The binder covers a surface of a GNAT family acetyltransferase from Rhodobacterales that runs from exposed helices, across a loop, to a set of strands bordered by acidic residues. It is a 79-residue minibinder, and its N-terminal loop and first two helices face this surface.

Target sequence: MAVLLKAITSADIGPLSQINVREDQKDFIAPNPITIAQVRFEKGAYDFCIWDGETRVGLIAVIDICENDEPEEIDHPEAVYVWRLLIGAGFQGKGYGTAAIGQIEDWAAKRGRPLVQIQAVAENNAAIRLYEKLDYRRTGKMSDGEIQLEKWL

Starting binder sequence: RNSQLSEDQMRKIFKAYINELRKIKGDRSDDAELIRALAIFLIKDVKEYLKKVGDEDEFRELTEELRKELAKFEDEEEN

The two are predicted to dock like this:
Amino acid sequence: MAVLLKAITSADIGPLSQINVREDQKDFIAPNPITIAQVRFEKGAYDFCIWDGETRVGLIAVIDICENDEPEEIDHPEAVYVWRLLIGAGFQGKGYGTAAIGQIEDWAAKRGRPLVQIQAVAENNAAIRLYEKLDYRRTGKMSDGEIQLEKWL
Amino acid sequence: RNSQLSEDQMRKIFKAYINELRKIKGDRSDDAELIRALAIFLIKDVKEYLKKVGDEDEFRELTEELRKELAKFEDEEEN
Repeated sequence: MAVLLKAITSADIGPLSQINVREDQKDFIAPNPITIAQVRFEKGAYDFCIWDGETRVGLIAVIDICENDEPEEIDHPEAVYVWRLLIGAGFQGKGYGTAAIGQIEDWAAKRGRPLVQIQAVAENNAAIRLYEKLDYRRTGKMSDGEIQLEKWL
Repeated sequence: RNSQLSEDQMRKIFKAYINELRKIKGDRSDDAELIRALAIFLIKDVKEYLKKVGDEDEFRELTEELRKELAKFEDEEEN
């Protein structure tokens, strides 16, 4: 598995629009085109197509909180916040989410950020277990039905 | 914030894209093509999203304005 994060170009939009989560997950995350559209106008936001070789498998988008002009009260001011992580239904359970988060941790460290924060809908037990296996710990804070987790780098 | 967009976030995005389409008219760079491609999907995807939000008339008007701006560009392209 050779997972790489690559910046979004116009050529990615059509293919990414065809990459969707399972039907029972659609209320947990926005479709890829909507996320990409938001990123263009959210200060400090960055989006990446997740590639396995020449195959697109998903999208990850982050906010570098110190660059954002409207951070939320629960955001740590020096955090990179994992805003959206979408792995296509047929690619789930294969380690792509783990690999993408690991690359964001490296990306954050290279920018001099000391921690990564993430939120999960409290009912999304699979996502929470994934993050805890990656050594994220719950901060005890919640926002809009989402629990917050973090990892110091 | 990993959930779906709020009505206010959608309104902000639609207005931003209408303004950007006006600025990039004729521009063929990848950044301009990205904006156009995303505008097309905003129009398409908002129908599914609007089933869940309340101010359909405002978003219908914003969608119409996006479509008009895209049509100006498409008239300039070869078929």

All structures and all changes in binding described here come from computation, not measurement. Each design makes replacements in the baseline, the best binder up to that point, and is compared with it.

## Design 1: S3N and L34I

Ser3, in the binder's N-terminal loop, only grazes the target's Phe28, Ala30, Arg84 and Glu146. Leu34, in helix 2, rests against the target's Ser10, Ile13 and Arg40. For the S3N/L34I variant, we would expect weaker binding than the baseline's, and it is set aside.

Asn3 hydrogen-bonds to the target's Arg84 and, backbone to backbone, to Ala30. The binder's Ile34 shifts to the target's Thr9 and Ser10. With contacts both gained and lost, the cause of the decline is unclear.

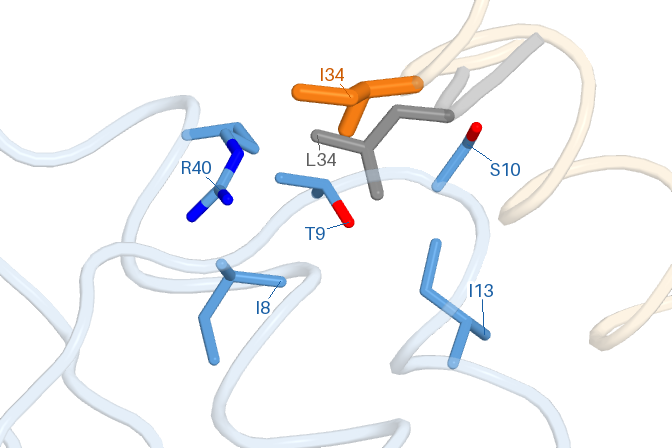
L34I near the target's Thr9, Ser10, Ile13 and Arg40, with the old side chain gray, the new one orange and target residues blue. Each close-up shows one of several predicted models, with close polar atoms joined by dashes; the text counts only contacts that most of the models share.

## Design 2: D30T and F41L

In helix 2, Asp30 touches the target's Thr9 and hydrogen-bonds to Ser10, while the binder's Phe41 lies on the target's Ile13, Ser17 and Pro33. Predicted binding deteriorates sharply after D30T and F41L, so the baseline stands.

The variant cannot be placed reliably on the target, which leaves its contacts, and the role of each replacement, unknown.

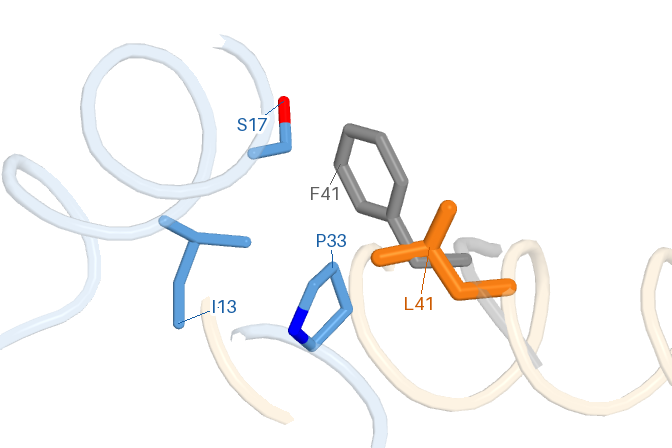
F41L with the target's Ile13, Ser17 and Pro33.

## Design 3: S3N and Q4L

The binder's Ser3 makes only glancing contacts, and Gln4 hydrogen-bonds to the backbone of the target's Lys26. Modelled binding after S3N and Q4L is better than the baseline's, and both are carried forward.

Leu4 lies against the target's Asp27, Phe28 and Ile29. Asn3 also touches Ile29 and forms backbone hydrogen bonds with the target's Ala30 and Arg84. Covering this partly nonpolar loop may be worth more than the lost hydrogen bond, although neither replacement is tested alone.

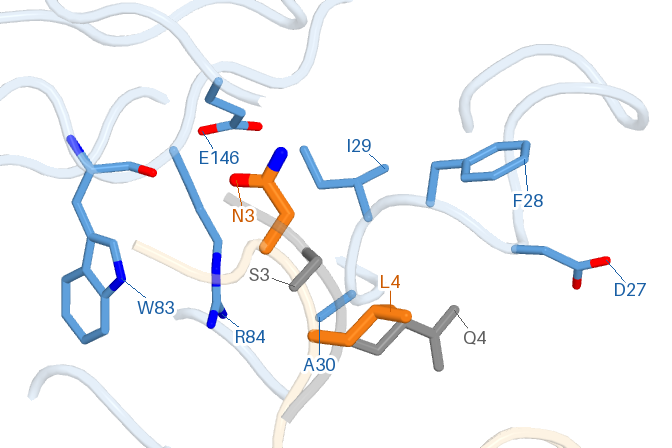
S3N and Q4L with the target's Asp27, Phe28, Ile29, Ala30 and Arg84.

## Design 4: R1L, L4E and F41L

The binder's Arg1 sits against the target's Ile63, Glu72, Tyr81 and Trp83 and forms a salt bridge with Asp75. Leu4 covers the target's Asp27 to Ile29, and the binder's Phe41 meets the target's Ile13, Ser17 and Pro33. The R1L/L4E/F41L interaction is predicted to lose much of the baseline's strength, and the variant is dropped.

No dependable pose emerges. Removing a positive charge from an acidic site and adding a negative one near the target's Asp27 could both hurt. F41L is shared with design 2, which makes it suspect without isolating it.

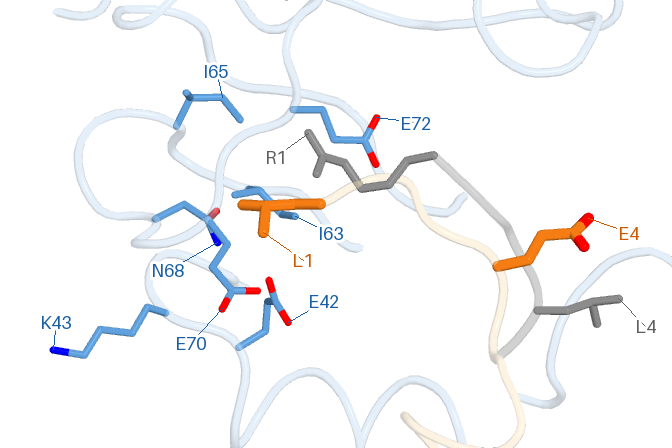
R1L and L4E, laid onto the earlier design's pose, near the target's Glu42, Ile63, Glu70 and Glu72.

## Design 5: D30L, L42F and D45L

The binder's Asp30 hydrogen-bonds to the target's Ser10. Farther along helix 2, Leu42 brushes the target's Ala37, and Asp45 brushes Pro33 and Ile34. With D30L, L42F and D45L, the binder is expected to be a far looser partner, and none of them is kept.

The pose is too uncertain to explain the loss. All three replacements add nonpolar surface, which evidently does not guarantee a better predicted fit.

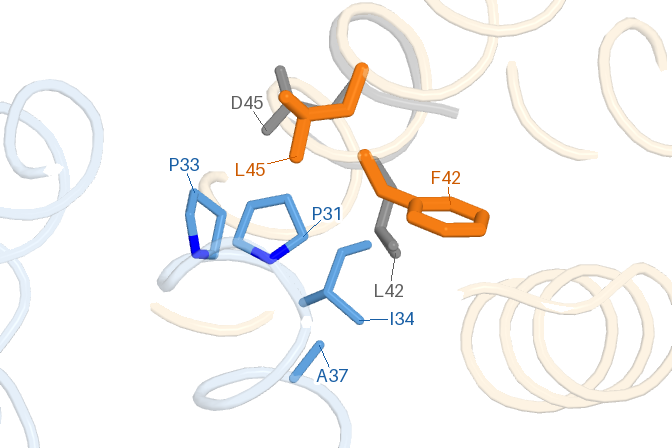
D45L and L42F with the target's Pro31, Pro33, Ile34 and Ala37.

## Design 6: N2G, A37Q and D45Y

The binder's Asn2 makes a backbone hydrogen bond with the target's Arg84. In helix 2, Ala37 touches the target's Ile13, and Asp45 hardly reaches Pro33 and Ile34. The N2G/A37Q/D45Y interface is predicted to bind better, and this design becomes the baseline.

Gly2 makes backbone hydrogen bonds with the target's Trp83 and Arg84, and Gln37 stays on the target's Ile13. Tyr45 settles on the target's Pro31 and Ile34, while the binder's Tyr49 leaves Pro31. A flexible glycine and a ring on a nonpolar patch are both plausible contributors, but their effects cannot be separated.

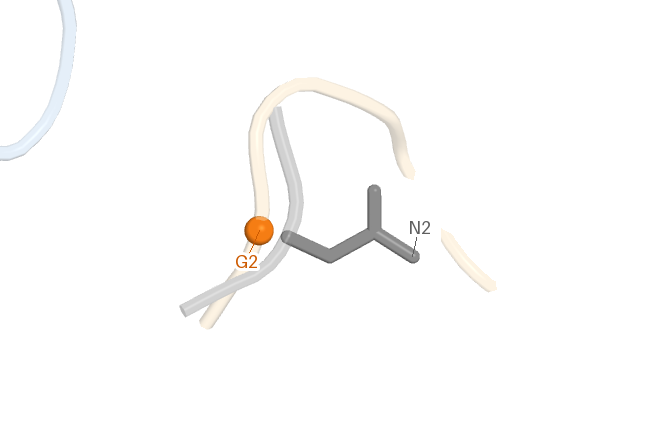
N2G, with no target residue close enough to be drawn.

## Design 7: D30P and E76A

The binder's Asp30 hydrogen-bonds to the target's Ser10, and Glu76, in helix 3, has no lasting contact with the target. For the D30P/E76A variant, we would expect binding on par with the baseline, which is retained.

Pro30 only skims the target's Ser10, and Ala76 remains uninvolved. The hydrogen bonds from Asp30 therefore appear dispensable here, so their loss alone is an unlikely explanation for designs 2 and 5.

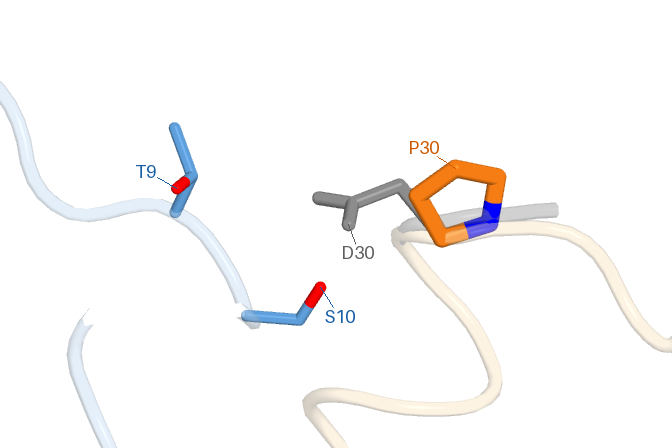
D30P with the target's Thr9 and Ser10.

## Design 8: Q37N and F41E

The binder's Gln37 and Phe41 both touch the target's Ile13, and Phe41 also reaches Ser17 and Pro33. Computed binding remains comparable after Q37N and F41E, and the baseline is unchanged.

Asn37 keeps its contact, whereas Glu41 touches only the target's Pro33. Elsewhere, the binder's Arg1 gains a salt bridge with the target's Glu42, and Lys52 loses one with Asp27. A ring at binder position 41 seems unnecessary in this background, and the contacts do not explain the contrast with the F41L designs.

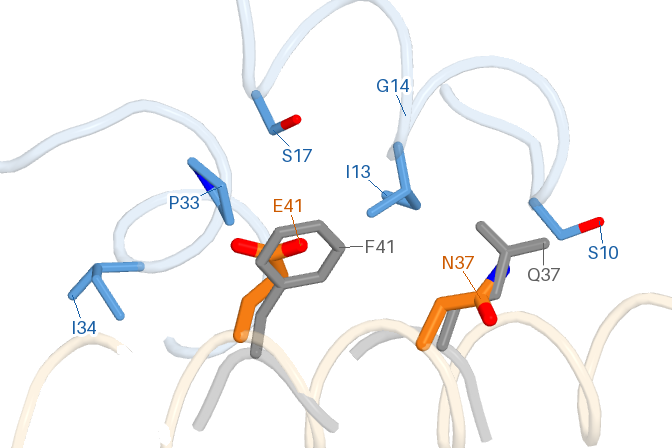
F41E and Q37N with the target's Ile13, Ser17 and Pro33.

## Design 9: I13L, L34I and E76A

The binder's Ile13, in helix 1, lies on the target's Ala37 and Gln38. Leu34 meets the target's Ser10, Ile13 and Arg40, and Glu76 makes no stable contact. Predicted binding after I13L, L34I and E76A matches the baseline's, so they are not adopted.

Leu13 keeps the same partners, and the binder's Ile34 moves to the target's Thr9 and Ser10. These exchanges preserve size and nonpolar character, which may be why they are tolerated.

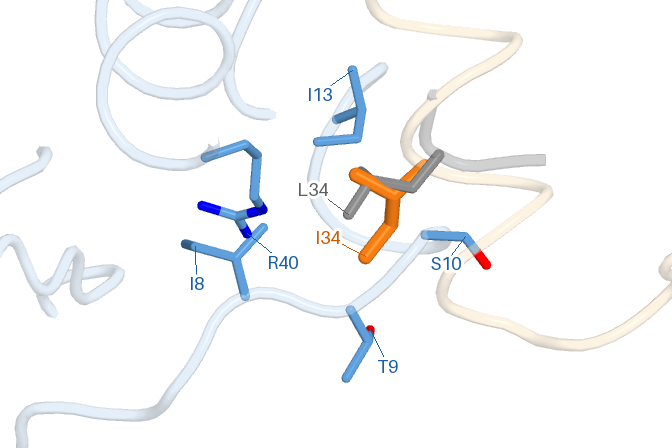
L34I with the target's Thr9, Ser10, Ile13 and Arg40.

## Design 10: N3Y and Y17M

The binder's Asn3 touches the target's Ile29 and makes backbone hydrogen bonds with Ala30 and Arg84. Tyr17, in helix 1, rests on the target's Ala37 and Phe41 and hydrogen-bonds to the Ala37 backbone. The modelled N3Y/Y17M interaction loses strength against the baseline and is not pursued.

Tyr3 retains only the target's Ile29, and Met17 only its Phe41. The binder's Gly2 also loses its bond to the target's Trp83. A bulky ring may disturb the binder's loop, and methionine lacks tyrosine's hydroxyl, so either replacement could be responsible.

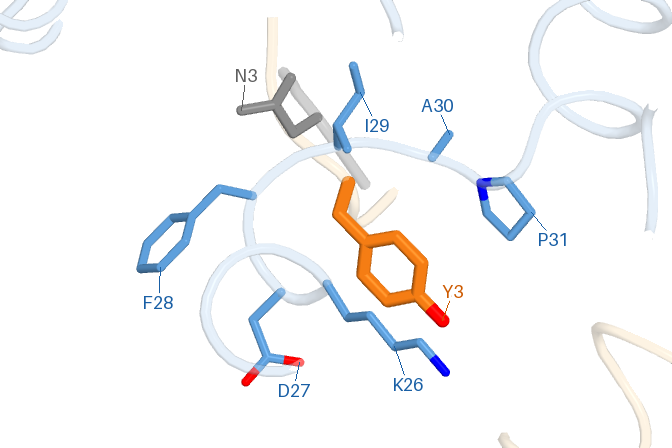
N3Y, with the old binder laid onto the new pose, beside the target's Lys26 to Pro31.

## Design 11: G2S and I13D

The binder's Gly2 makes backbone hydrogen bonds with the target's Trp83 and Arg84, and its Ile13 covers the target's Ala37 and Gln38. With G2S and I13D, the target is expected to find the binder a looser partner, and the baseline stays.

Ser2 keeps those bonds and adds one to the target's Glu146. Asp13 hydrogen-bonds to the target's Gln38 but leaves Ala37. Placing a charge beside a nonpolar spot may cost more than these bonds return. However, the binder's Arg1 also shifts off the target's Glu72 and Tyr81, so G2S may contribute.

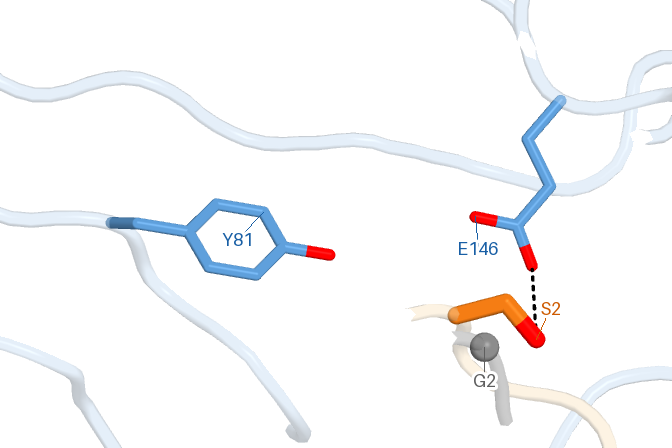
G2S with the target's Tyr81 and Glu146.

## Design 12: N3L and E33I

The binder's Asn3 engages the target's Ile29, Ala30 and Arg84, and Glu33, in helix 2, touches Ser10. The N3L/E33I interface is computed to bind about as well as the baseline, which remains in place.

Ile33 still touches the target's Ser10. Leu3 preserves the backbone hydrogen bonds that Tyr3 lost and also leans on the target's Arg84. This suggests that backbone placement matters more at position 3 than side-chain polarity.

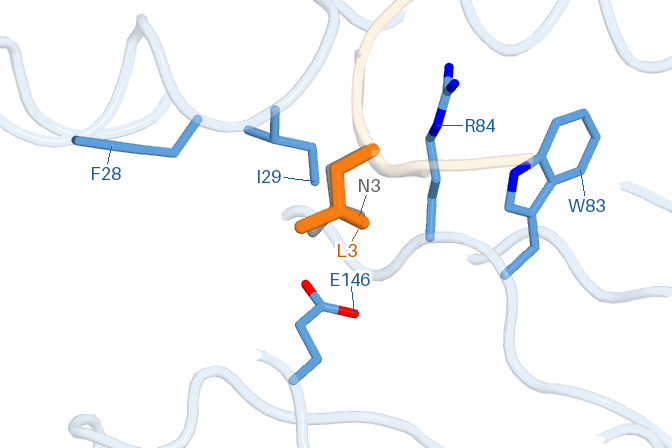
N3L with the target's Phe28, Ile29, Trp83 and Arg84.

## Design 13: A16M and L34E

Ala16, in helix 1, touches the target's Phe41, and the binder's Leu34 lies on the target's Ser10, Ile13 and Arg40. For the A16M/L34E variant, we would expect binding level with the baseline's, and neither replacement is kept.

Met16 stays on the target's Phe41. Glu34 keeps leucine's partners, adding a salt bridge to the target's Arg40 and a hydrogen bond to the Ser10 backbone. The binder's Asp30 meanwhile loses its bonds to Ser10, so gains and losses may cancel.

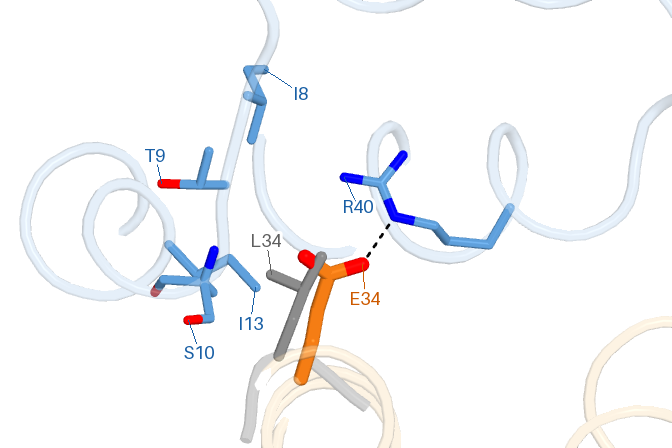
L34E with the target's Ser10, Ile13 and Arg40.

## Design 14: L34I and T63I

The binder's Leu34 contacts the target's Ser10, Ile13 and Arg40, while Thr63, in helix 3, has no persistent target contact. Predicted binding remains comparable after L34I and T63I, and the baseline holds.

The binder's Ile34 again moves to the target's Thr9 and Ser10, and position 63 stays out of the interface. As in design 9, this shift appears to cost little, which leaves the decline in design 1 unexplained.

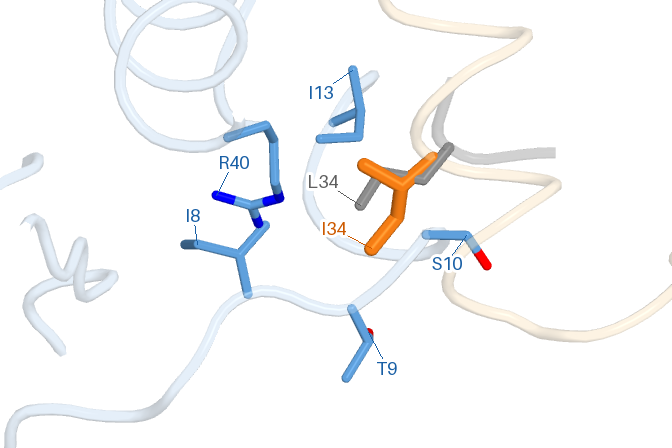
L34I beside the target's Ile8, Thr9, Ser10, Ile13 and Arg40.

## Design 15: I13L and F14L

The binder's Ile13 rests on the target's Ala37 and Gln38, and its neighbor Phe14 makes no regular contact with the target. Modelled binding after I13L and F14L is better than the baseline's, and both are carried forward.

Leu13 has the same partners and Leu14 has none, so the contacts do not explain the gain. I13L also appears in design 9 without a net benefit. Better packing within the binder is possible but unproven.

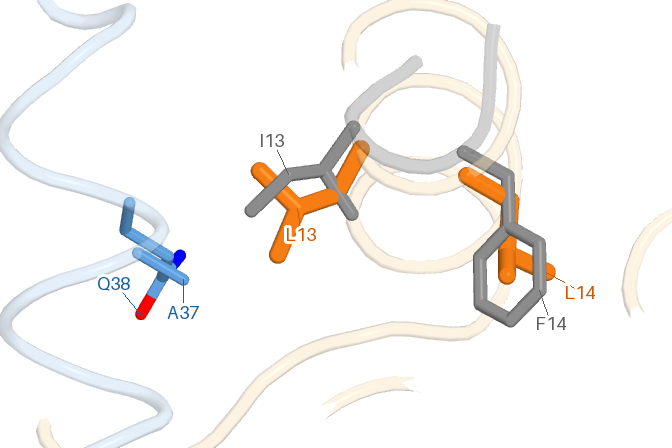
I13L and F14L with the target's Ala37 and Gln38.

## Design 16: E33D, L34I and L38T

In helix 2, Glu33 touches the target's Ser10, Leu34 touches Ser10 and Ile13, and Leu38 spans the target's Ile13, Pro33, Ile36 and Ala37. The E33D/L34I/L38T interaction is predicted to keep the baseline's strength, and the variant is not adopted.

Asp33 hydrogen-bonds to the target's Ser10, and the binder's Ile34 reaches the target's Ile8, Thr9, Ser10 and Arg40. The smaller Thr38 retains only the target's Ile13 and Ile36. New contacts may offset the lost packing.

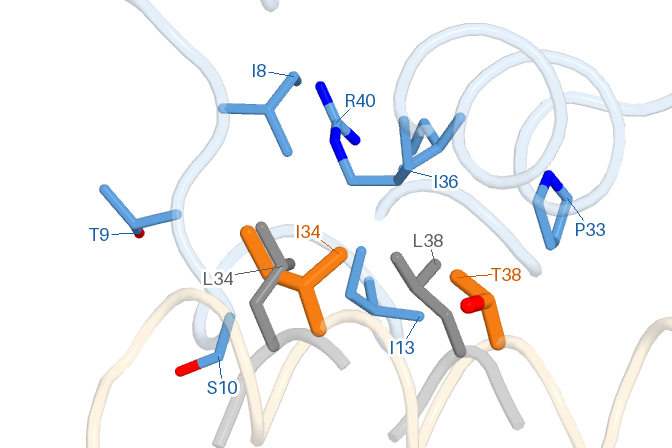
L34I and L38T with the target's Ser10, Ile13, Pro33, Ile36 and Arg40.

## What the target favors

The best binder overall is design 15, which carries N2G, S3N, Q4L, I13L, F14L, A37Q and D45Y. It is predicted to bind far better than the starting binder, and its interface is modelled with confidence.

Final binder sequence: RGNLLSEDQMRKLLKAYINELRKIKGDRSDDAELIRQLAIFLIKYVKEYLKKVGDEDEFRELTEELRKELAKFEDEEEN

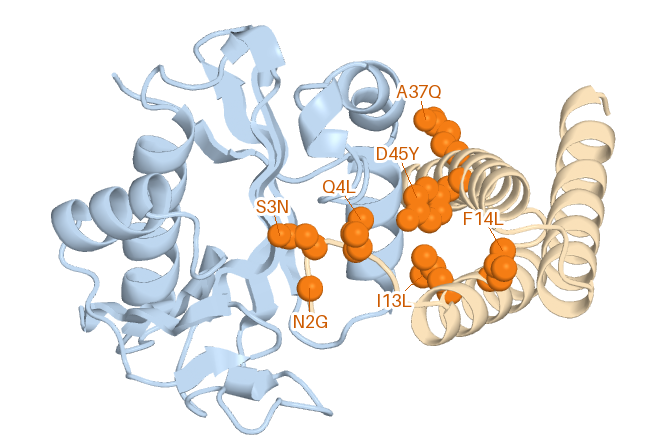
The final complex, with the target pale blue, the binder pale orange and side chains that differ from the start as orange spheres.

Because replacements are always tested in groups, preferences at single positions are inferences. In the binder's N-terminal loop, the predictions favor Arg1, which pairs with the target's Glu72 and Asp75 and lies against Tyr81 and Trp83. They favor glycine at position 2 and asparagine or leucine at 3, which allow backbone hydrogen bonds to the target's Trp83, Arg84 and Ala30. Leucine at 4 covers the target's Asp27 to Ile29.

Along the helices, the predictions favor mostly nonpolar contacts. The binder's Leu13 and Tyr17 cover the target's Ala37, Gln38 and Phe41. Its Leu38 and Phe41 cover the target's Ile13 and Pro33, and Tyr45 covers the target's Pro31 and Ile34. Binder positions 30, 33, 34 and 37 accept some variation, and even 38 and 41 each tolerate a polar replacement in one design.

The predictions argue against the combinations that remove Arg1, put an acid at binder position 4 or 13, put leucine at 41, or pair Tyr3 with Met17. They also disfavor the sets containing D30T or D30L, and give no reason to add hydrogen bonds at the expense of nonpolar packing.